Student: The target is 2,4-dihydroxyhept-2-ene-1,7-dioic acid aldolase from Vibrio, possibly just one domain of it.

Target sequence: MGPFATETIIQSEHASKYLTVLCRHFARKVDAKWNETSGTVYFPVGVTTMTVSDEANLLTIQCVSDTKQQLEHQKLIISEHIDTYSRRETIEVCWSND

Starting minibinder: SRYRRMSEEELLREGRRLLREAEKGDAAIPFLGGIAVAHLLARSEDEAVRREGRELAVEIVKAFEENPAYSPREKQFLASIFLDPVFGRQ

Predicted complex (target, then binder):
């Protein structure tokens, strides 16, 4: 009974950097495609898409998975990596399905 | 992640809860959450807490390996994440 989806929106002047760093990192392990304002990562547990609005300093991250468990794994993977790359900021990742 | 902000007591409670969920044989085991908790516990200054973390890691991995809900590709990928230097760190 899928797909299951969630999203988070992060406000940061570093939004484009986070997109690039995340996509480049995951490309070492899985298929990923990105440019300055959009990216897609194809995990075994689902697909994550990212969009940057430079004008609004927003990074939108959307996750889609075939099962609820896969979606929760995808969310955890993304949240932990954001936490690591944003250590100089106070960012709390809040997912729409929480 | 939320685990990073938890106290040792909260981490111990969460780890025990995750293990009980894994032991029920449910098809949906939160493997990465369990490993993240176990890694944080294993860094404690208290040997008893470190031991619980190691025991949790062993049982979570065992439950993961025995869980038929994970495809071989999922098992390989999720295992690779737990070796990632970013995951489970402060």
């Amino acid at each position: 009974m899928g797909p299951f989806a969630t999203e988070t929106i992060i406000q940061s002047e570093h939004a484009s950097k986070y997109l690039t760093v995340l996509c480049r990192h995951f490309a070492r392990k899985v298929d990923a495609k990105w440019n300055e304002t959009s990216g897609t990562v194809y995990f075994p547990v689902g697909v994550t898409t990212m969009t940057v609005s430079d004008e609004a300093n927003l990074l939108t991250i959307q996750c889609v998975s075939d099962t609820k468990q896969q979606l929760e794994h995808q969310k955890l993977i993304i949240s932990e990596h954001i936490d690591t790359y944003s250590r100089r900021e106070t960012i709390e990742v809040c997912w729409s399905n929480d | 992640s939320r685990y990073r902000r938890m106290s040792e007591e909260e981490l111990l409670r969460e780890g025990r809860r995750l293990l009980r969920e894994a032991e029920k044989g449910d098809a949906a085991i939160p493997f990465l959450g369990g490993i993240a908790v176990a890694h944080l516990l294993a860094r404690s200054e208290d040997e008893a807490v470190r031991r619980e973390g190691r025991e949790l890691a062993v049982e979570i991995v065992k439950a993961f390996e025995e869980n038929p809900a994970y495809s071989p590709r999922e098992k390989q990928f999720l295992a690779s994440i737990f070796l990632d230097p970013v995951f489970g760190r402060q």

Tutor: Every structure and outcome here is a computed view of the interface, not a laboratory measurement.

Student: Would A28W in the binder be predicted to help or hurt the interaction?

Tutor: Hurt, badly. A28, in binder helix 2, only grazes the target's Q69, and with tryptophan no reliable complex emerges. There is probably too little room for so large a ring.

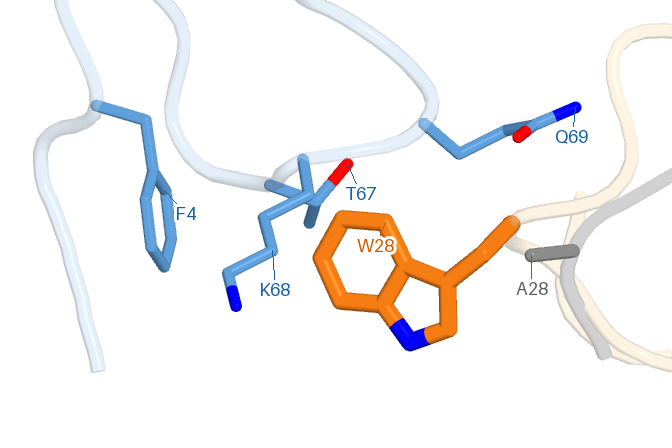
A28W laid onto the earlier pose near target T67, K68 and Q69, with the old side chain gray, the new one orange and target residues blue. Each close-up shows one of several predicted models, with close polar atoms joined by dashes; some don't hold up in repeat predictions, and the text doesn't count them.

Student: What is the predicted verdict on Y70F: tighter, looser or the same?

Tutor: Much looser. This binder loop tyrosine rests against the target's H73, and with phenylalanine the binding mode becomes uncertain. Only the hydroxyl is removed, so its polarity may matter, though the starting contacts don't show why.

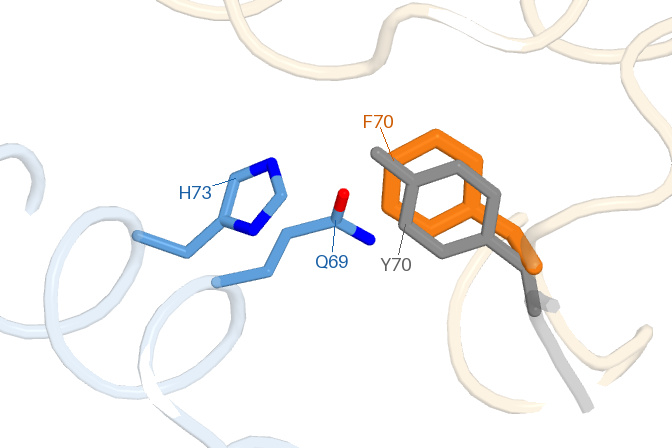
Y70F beside target Q69 and H73.

Student: Should F82Y go into the affinity-maturation round?

Tutor: Yes, it seems to boost predicted binding greatly. F82, in binder helix 4, has no lasting contact with the target. Tyrosine hydrogen-bonds to the target's H73 and packs against H73, L76 and I77, so the hydroxyl plausibly anchors the ring on that helix.

Elsewhere, binder Y70 and S80 gain hydrogen bonds to the target's H73 and K29, respectively. Binder I81 now meets the target's H81, while binder V86 leaves the target's T84. This variant becomes the incumbent, the best design so far and the base for further changes.

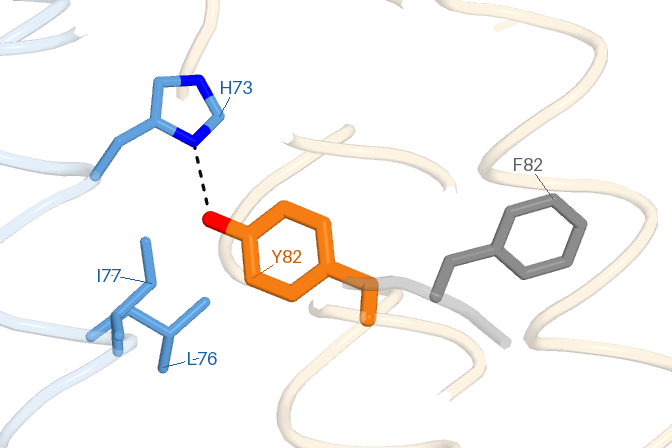
F82Y with target H73, L76 and I77.

Student: Is L78H expected to help or hurt?

Tutor: Hurt, severely. L78, in helix 4, lies against the target's V45 and H73, and the histidine variant has no dependable pose. A polar ring probably substitutes poorly for leucine's nonpolar packing.

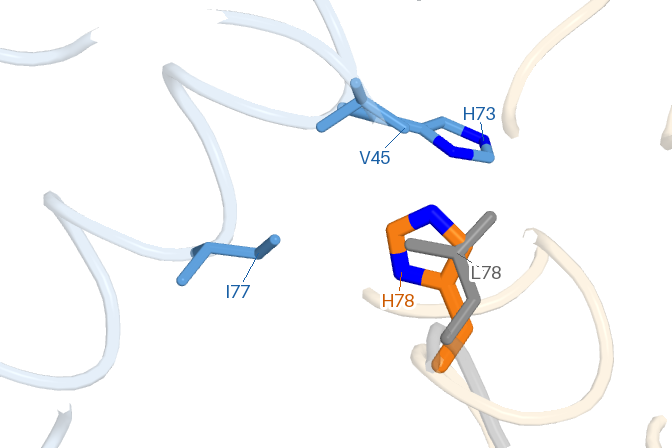
L78H near target V45, H73 and I77.

Student: Does E74D come out tighter, looser or the same?

Tutor: Looser, by prediction. In helix 4, aspartate keeps glutamate's hydrogen bond to the target's Q70, and both it and binder F77 gain contact with the target's V45. However, binder A28 loses the target's Q69. The shorter side chain may shift the binder to preserve that bond.

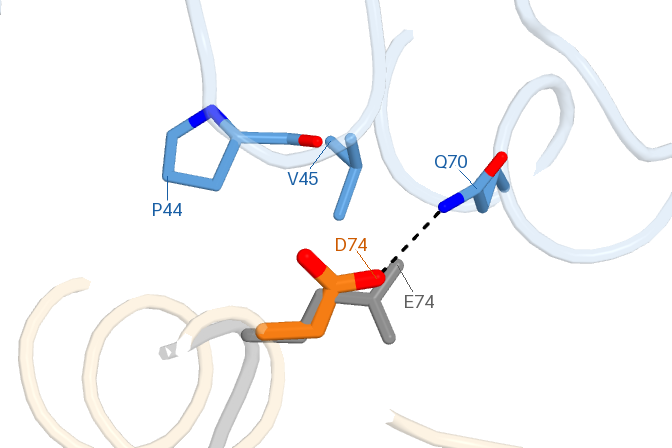
E74D among target P44, V45 and Q70.

Student: Does L78A belong in affinity maturation?

Tutor: No, it is expected to undermine binding heavily. Alanine removes most of the side chain that meets the target's V45 and H73, and no convincing complex remains. Along with the histidine result, this suggests the site needs nonpolar bulk.

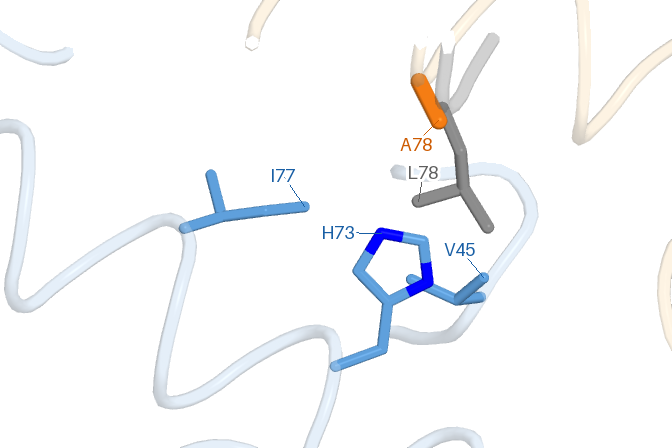
L78A near target V45, H73 and I77.

Student: Would Q90N help or hurt?

Tutor: Neither, really, in the prediction. The glutamine at the binder's flexible-looking end only brushes the target's R87, and asparagine brushes T84 and R87. Binder R43 gains a hydrogen bond to the target's T84 without evident benefit, so the incumbent stays.

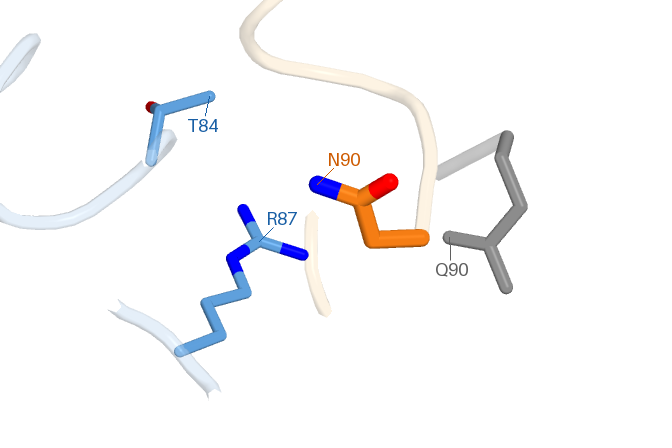
Q90N near target T84 and R87.

Student: What is the verdict on F77W?

Tutor: Far looser, as modelled. F77, in helix 4, nestles among the target's V30, F43, P44 and I77. With tryptophan there is no trustworthy pose, suggesting that this hydrophobic pocket cannot take a larger ring.

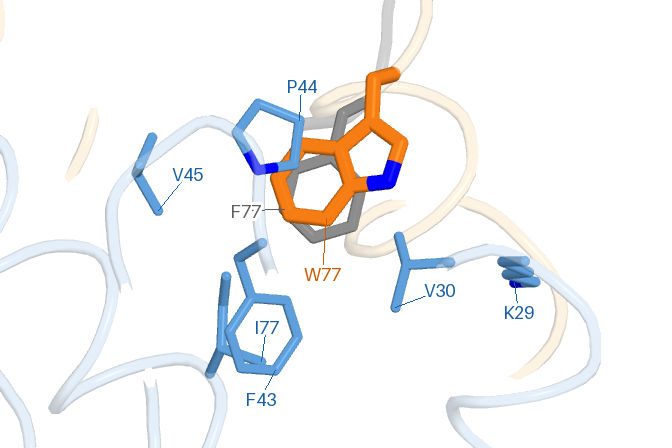
F77W among target V30, F43, P44 and I77.

Student: Should I35Y be carried forward?

Tutor: No, predicted binding suffers greatly. I35, in helix 2, touches the target's L76. Tyrosine keeps that contact and reaches the target's E80, while binder F87 loses the target's E80 and H81. Crowding is possible, but these contacts don't readily explain so large a drop.

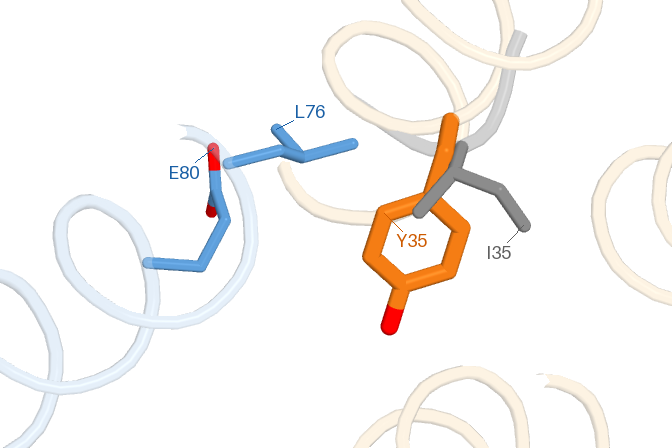
I35Y beside target L76 and E80.

Student: Does S80Q help or hurt the modelled interaction?

Tutor: Neither, really. The serine in helix 4 hydrogen-bonds to the target's K29, whereas glutamine simply leans against it. That bond appears dispensable or replaceable, and the incumbent keeps serine.

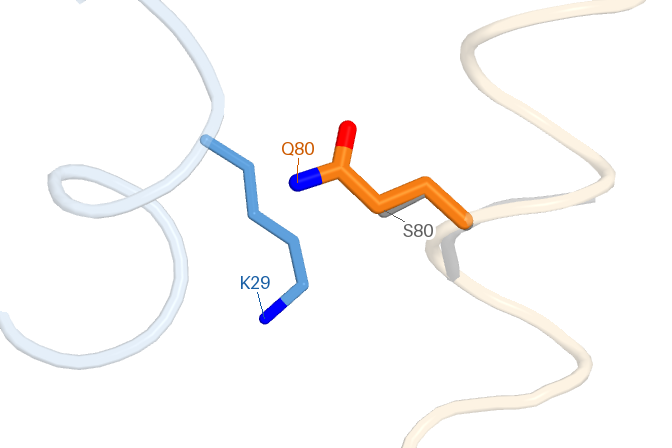
S80Q beside target K29.

Student: Tighter, looser or the same with F77R?

Tutor: Much looser is the prediction. Phenylalanine's packing with the target's V30, F43, P44 and I77 gives way to an uncertain pose. Burying a charge there is probably costly, and given the tryptophan result, the pocket seems selective for both size and chemistry.

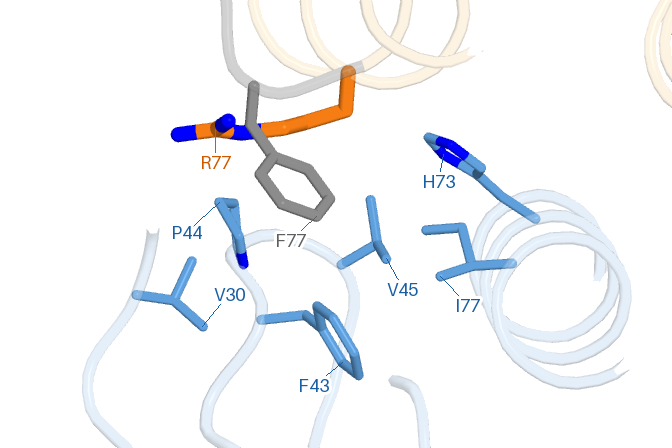
F77R among target V30, F43, P44 and I77.

Student: Is A28T worth including in maturation?

Tutor: It's optional, as predicted binding seems unaffected. Alanine packs against the target's Q69 in the incumbent, and threonine does likewise. The position apparently has room for modest growth, though not for tryptophan. Alanine stays.

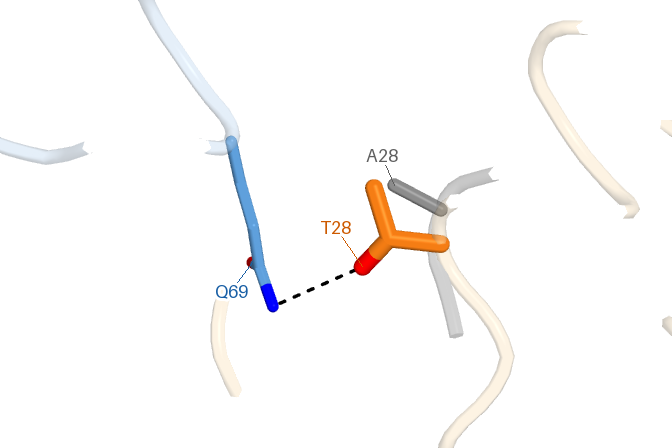
A28T beside target Q69.

Student: Would R73V help or hurt?

Tutor: Neither, by prediction. In binder helix 4, arginine and valine both rest on the target's P44, so nonpolar contact probably matters more here than charge. Binder L78 loses the target's V45, and binder R89 gains a backbone hydrogen bond with the target's R87. The change isn't kept.

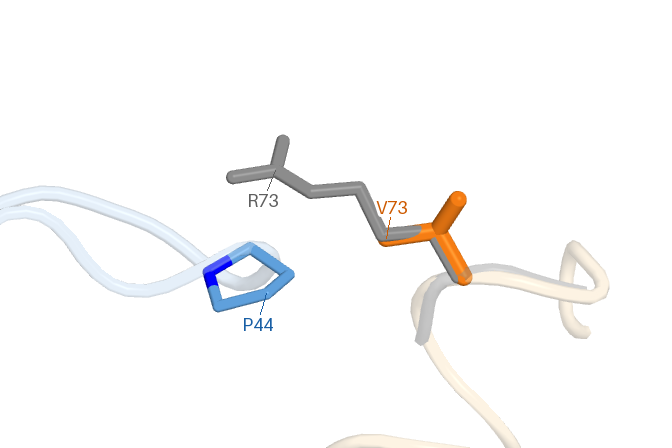
R73V beside target P44.

Student: And the verdict on L78I?

Tutor: Predicted to be far looser. Isoleucine keeps the target's H73 but misses V45, and binder A28, L32 and I35 lose the target's Q69, E72 and L76, respectively. New polar contacts from binder S1 and R5 don't compensate.

R73V also loses the V45 contact without penalty, so that loss alone is an unlikely cause. Branching nearer the backbone may instead disturb how helices 2 and 4 sit together on the target. Leucine's shape seems to matter as well as its nonpolar bulk.

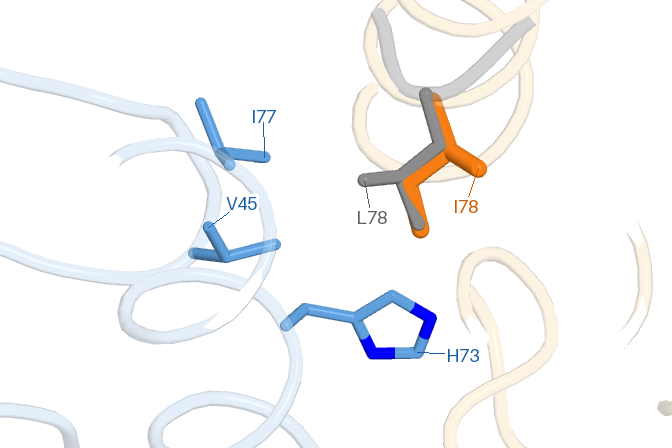
L78I near target V45, H73 and I77.

Student: Should F87Q go into the maturation round?

Tutor: Optional, since computed binding is about the same. F87, in helix 4, lies against the target's E80 and H81, while glutamine makes no persistent contact. That packing evidently adds little, though the incumbent retains phenylalanine.

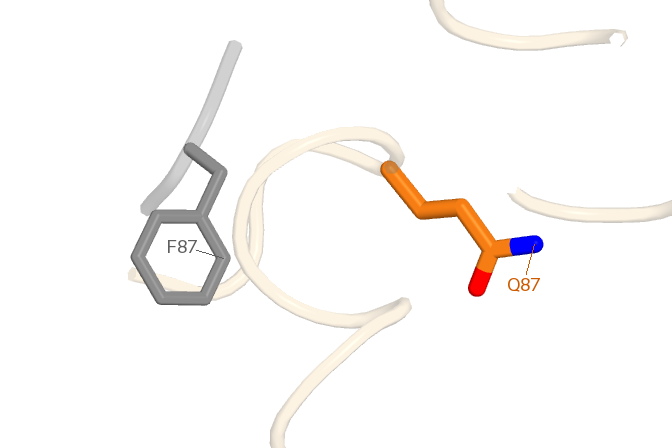
F87Q with the old binder laid onto the new pose and no target residue close enough to be drawn.

Student: Is Y82D predicted to help or hurt?

Tutor: Hurt, and by a lot. Tyrosine bonds to the target's H73 and covers L76 and I77, but aspartate yields no credible complex. It is short and charged beside a hydrophobic patch. With phenylalanine also trailing tyrosine, the site seems to want ring and hydroxyl together.

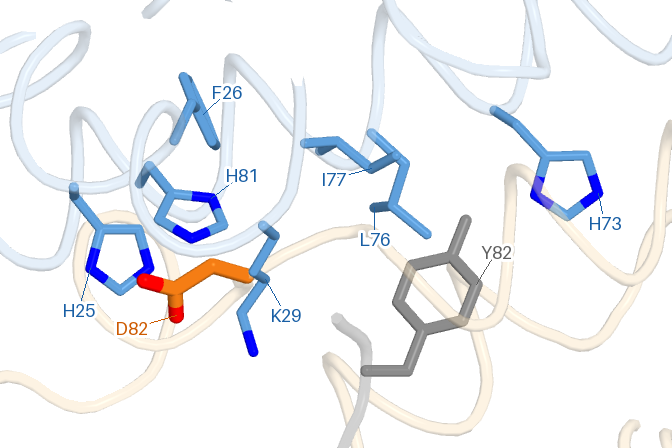
Y82D laid onto the earlier pose near target H73, L76 and I77.

Student: Is R4E tighter, looser or the same?

Tutor: Looser, as computed. R4, in the binder's opening loop, forms a salt bridge with the target's D83. Glutamate holds no stable contact, presumably because like charges repel. A new backbone hydrogen bond between binder R89 and the target's R87 doesn't make up for it.

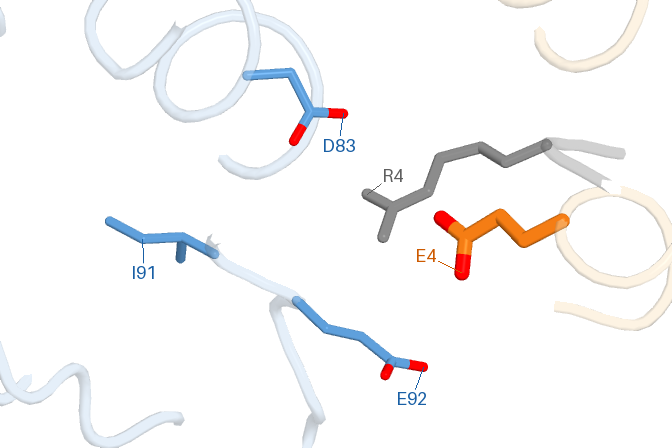
R4E near target D83, I91 and E92.

Student: Should A36I go forward?

Tutor: No, it seems to weaken predicted binding. A36, in helix 2, skims the target's L76 and E80. Isoleucine presses on E80, which binder S1 also engages, but binder A28, L32 and I35 lose the target's Q69, E72 and L76. The added bulk may lever helix 2 away.

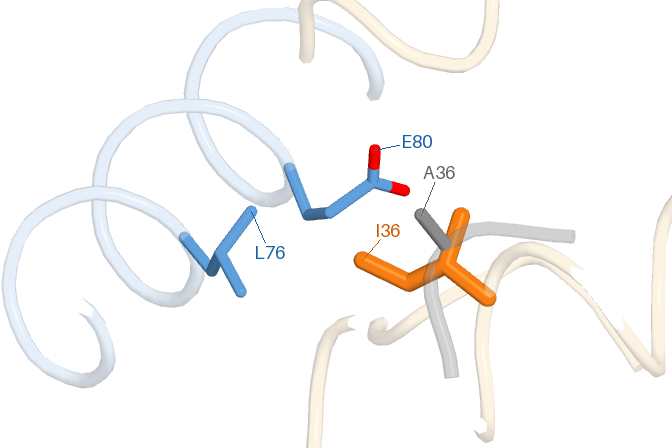
A36I beside target L76 and E80.

Student: Would P85L help or hurt?

Tutor: Help, according to the prediction. Proline in helix 4 has no consistent target contact, whereas leucine packs against the target's E80 and H81, which binder F87 gives up. Binder H39 gains a hydrogen bond to the target's T84, and binder Q90 gains one to the target's Y85 and a backbone one with R28.

Leucine may fill this surface better, and it restores a backbone NH that could steady the helix. This variant becomes the incumbent.

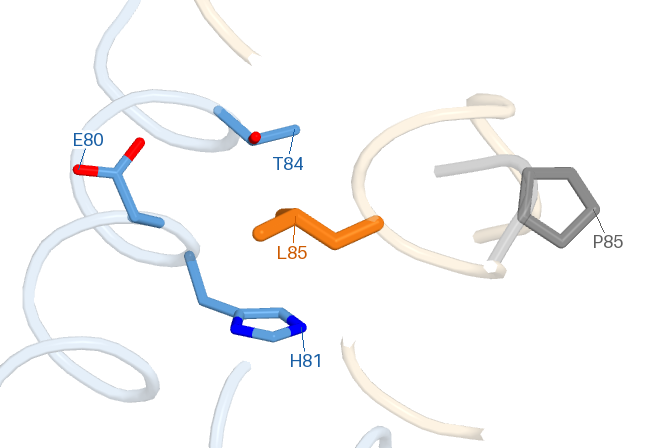
P85L near target E80, H81 and T84, with the old binder laid onto the new pose.

Student: Which design is best overall?

Tutor: The one carrying F82Y+P85L. It is predicted to bind far better than the starting design, with a confidently modelled interface.

Final sequence: SRYRRMSEEELLREGRRLLREAEKGDAAIPFLGGIAVAHLLARSEDEAVRREGRELAVEIVKAFEENPAYSPREKQFLASIYLDLVFGRQ

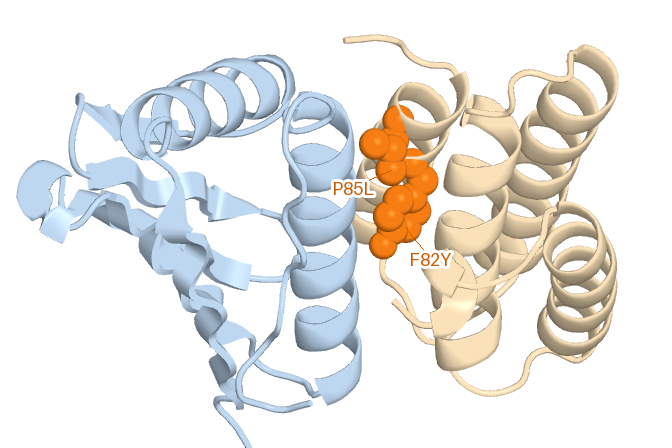
The whole final complex, with the target pale blue, the binder pale orange and side chains that differ from the start as orange spheres.

Student: So what does this target want from a binder?

Tutor: The predictions favor a closely fitted core on binder helix 4. That means phenylalanine at 77 for the target's V30, F43, P44 and I77 pocket, leucine at 78 against V45 and H73, and tyrosine at 82 to bond with H73 while covering L76 and I77. Leucine at 85 extends the packing to the target's E80 and H81.

Around that core, they favor tyrosine at binder position 70 near the target's H73, glutamate at 74 reaching the target's Q70, and a positive charge at 4 facing the target's D83. Binder positions 73, 80, 87 and 90 tolerate the substitutions tried.

They disfavor charge at binder positions 77 and 82, a larger ring at 77, and reshaping 78, even to isoleucine. Helix 2 does best without much added bulk at 28, 35 or 36, where a new contact is no guarantee of a better predicted fit.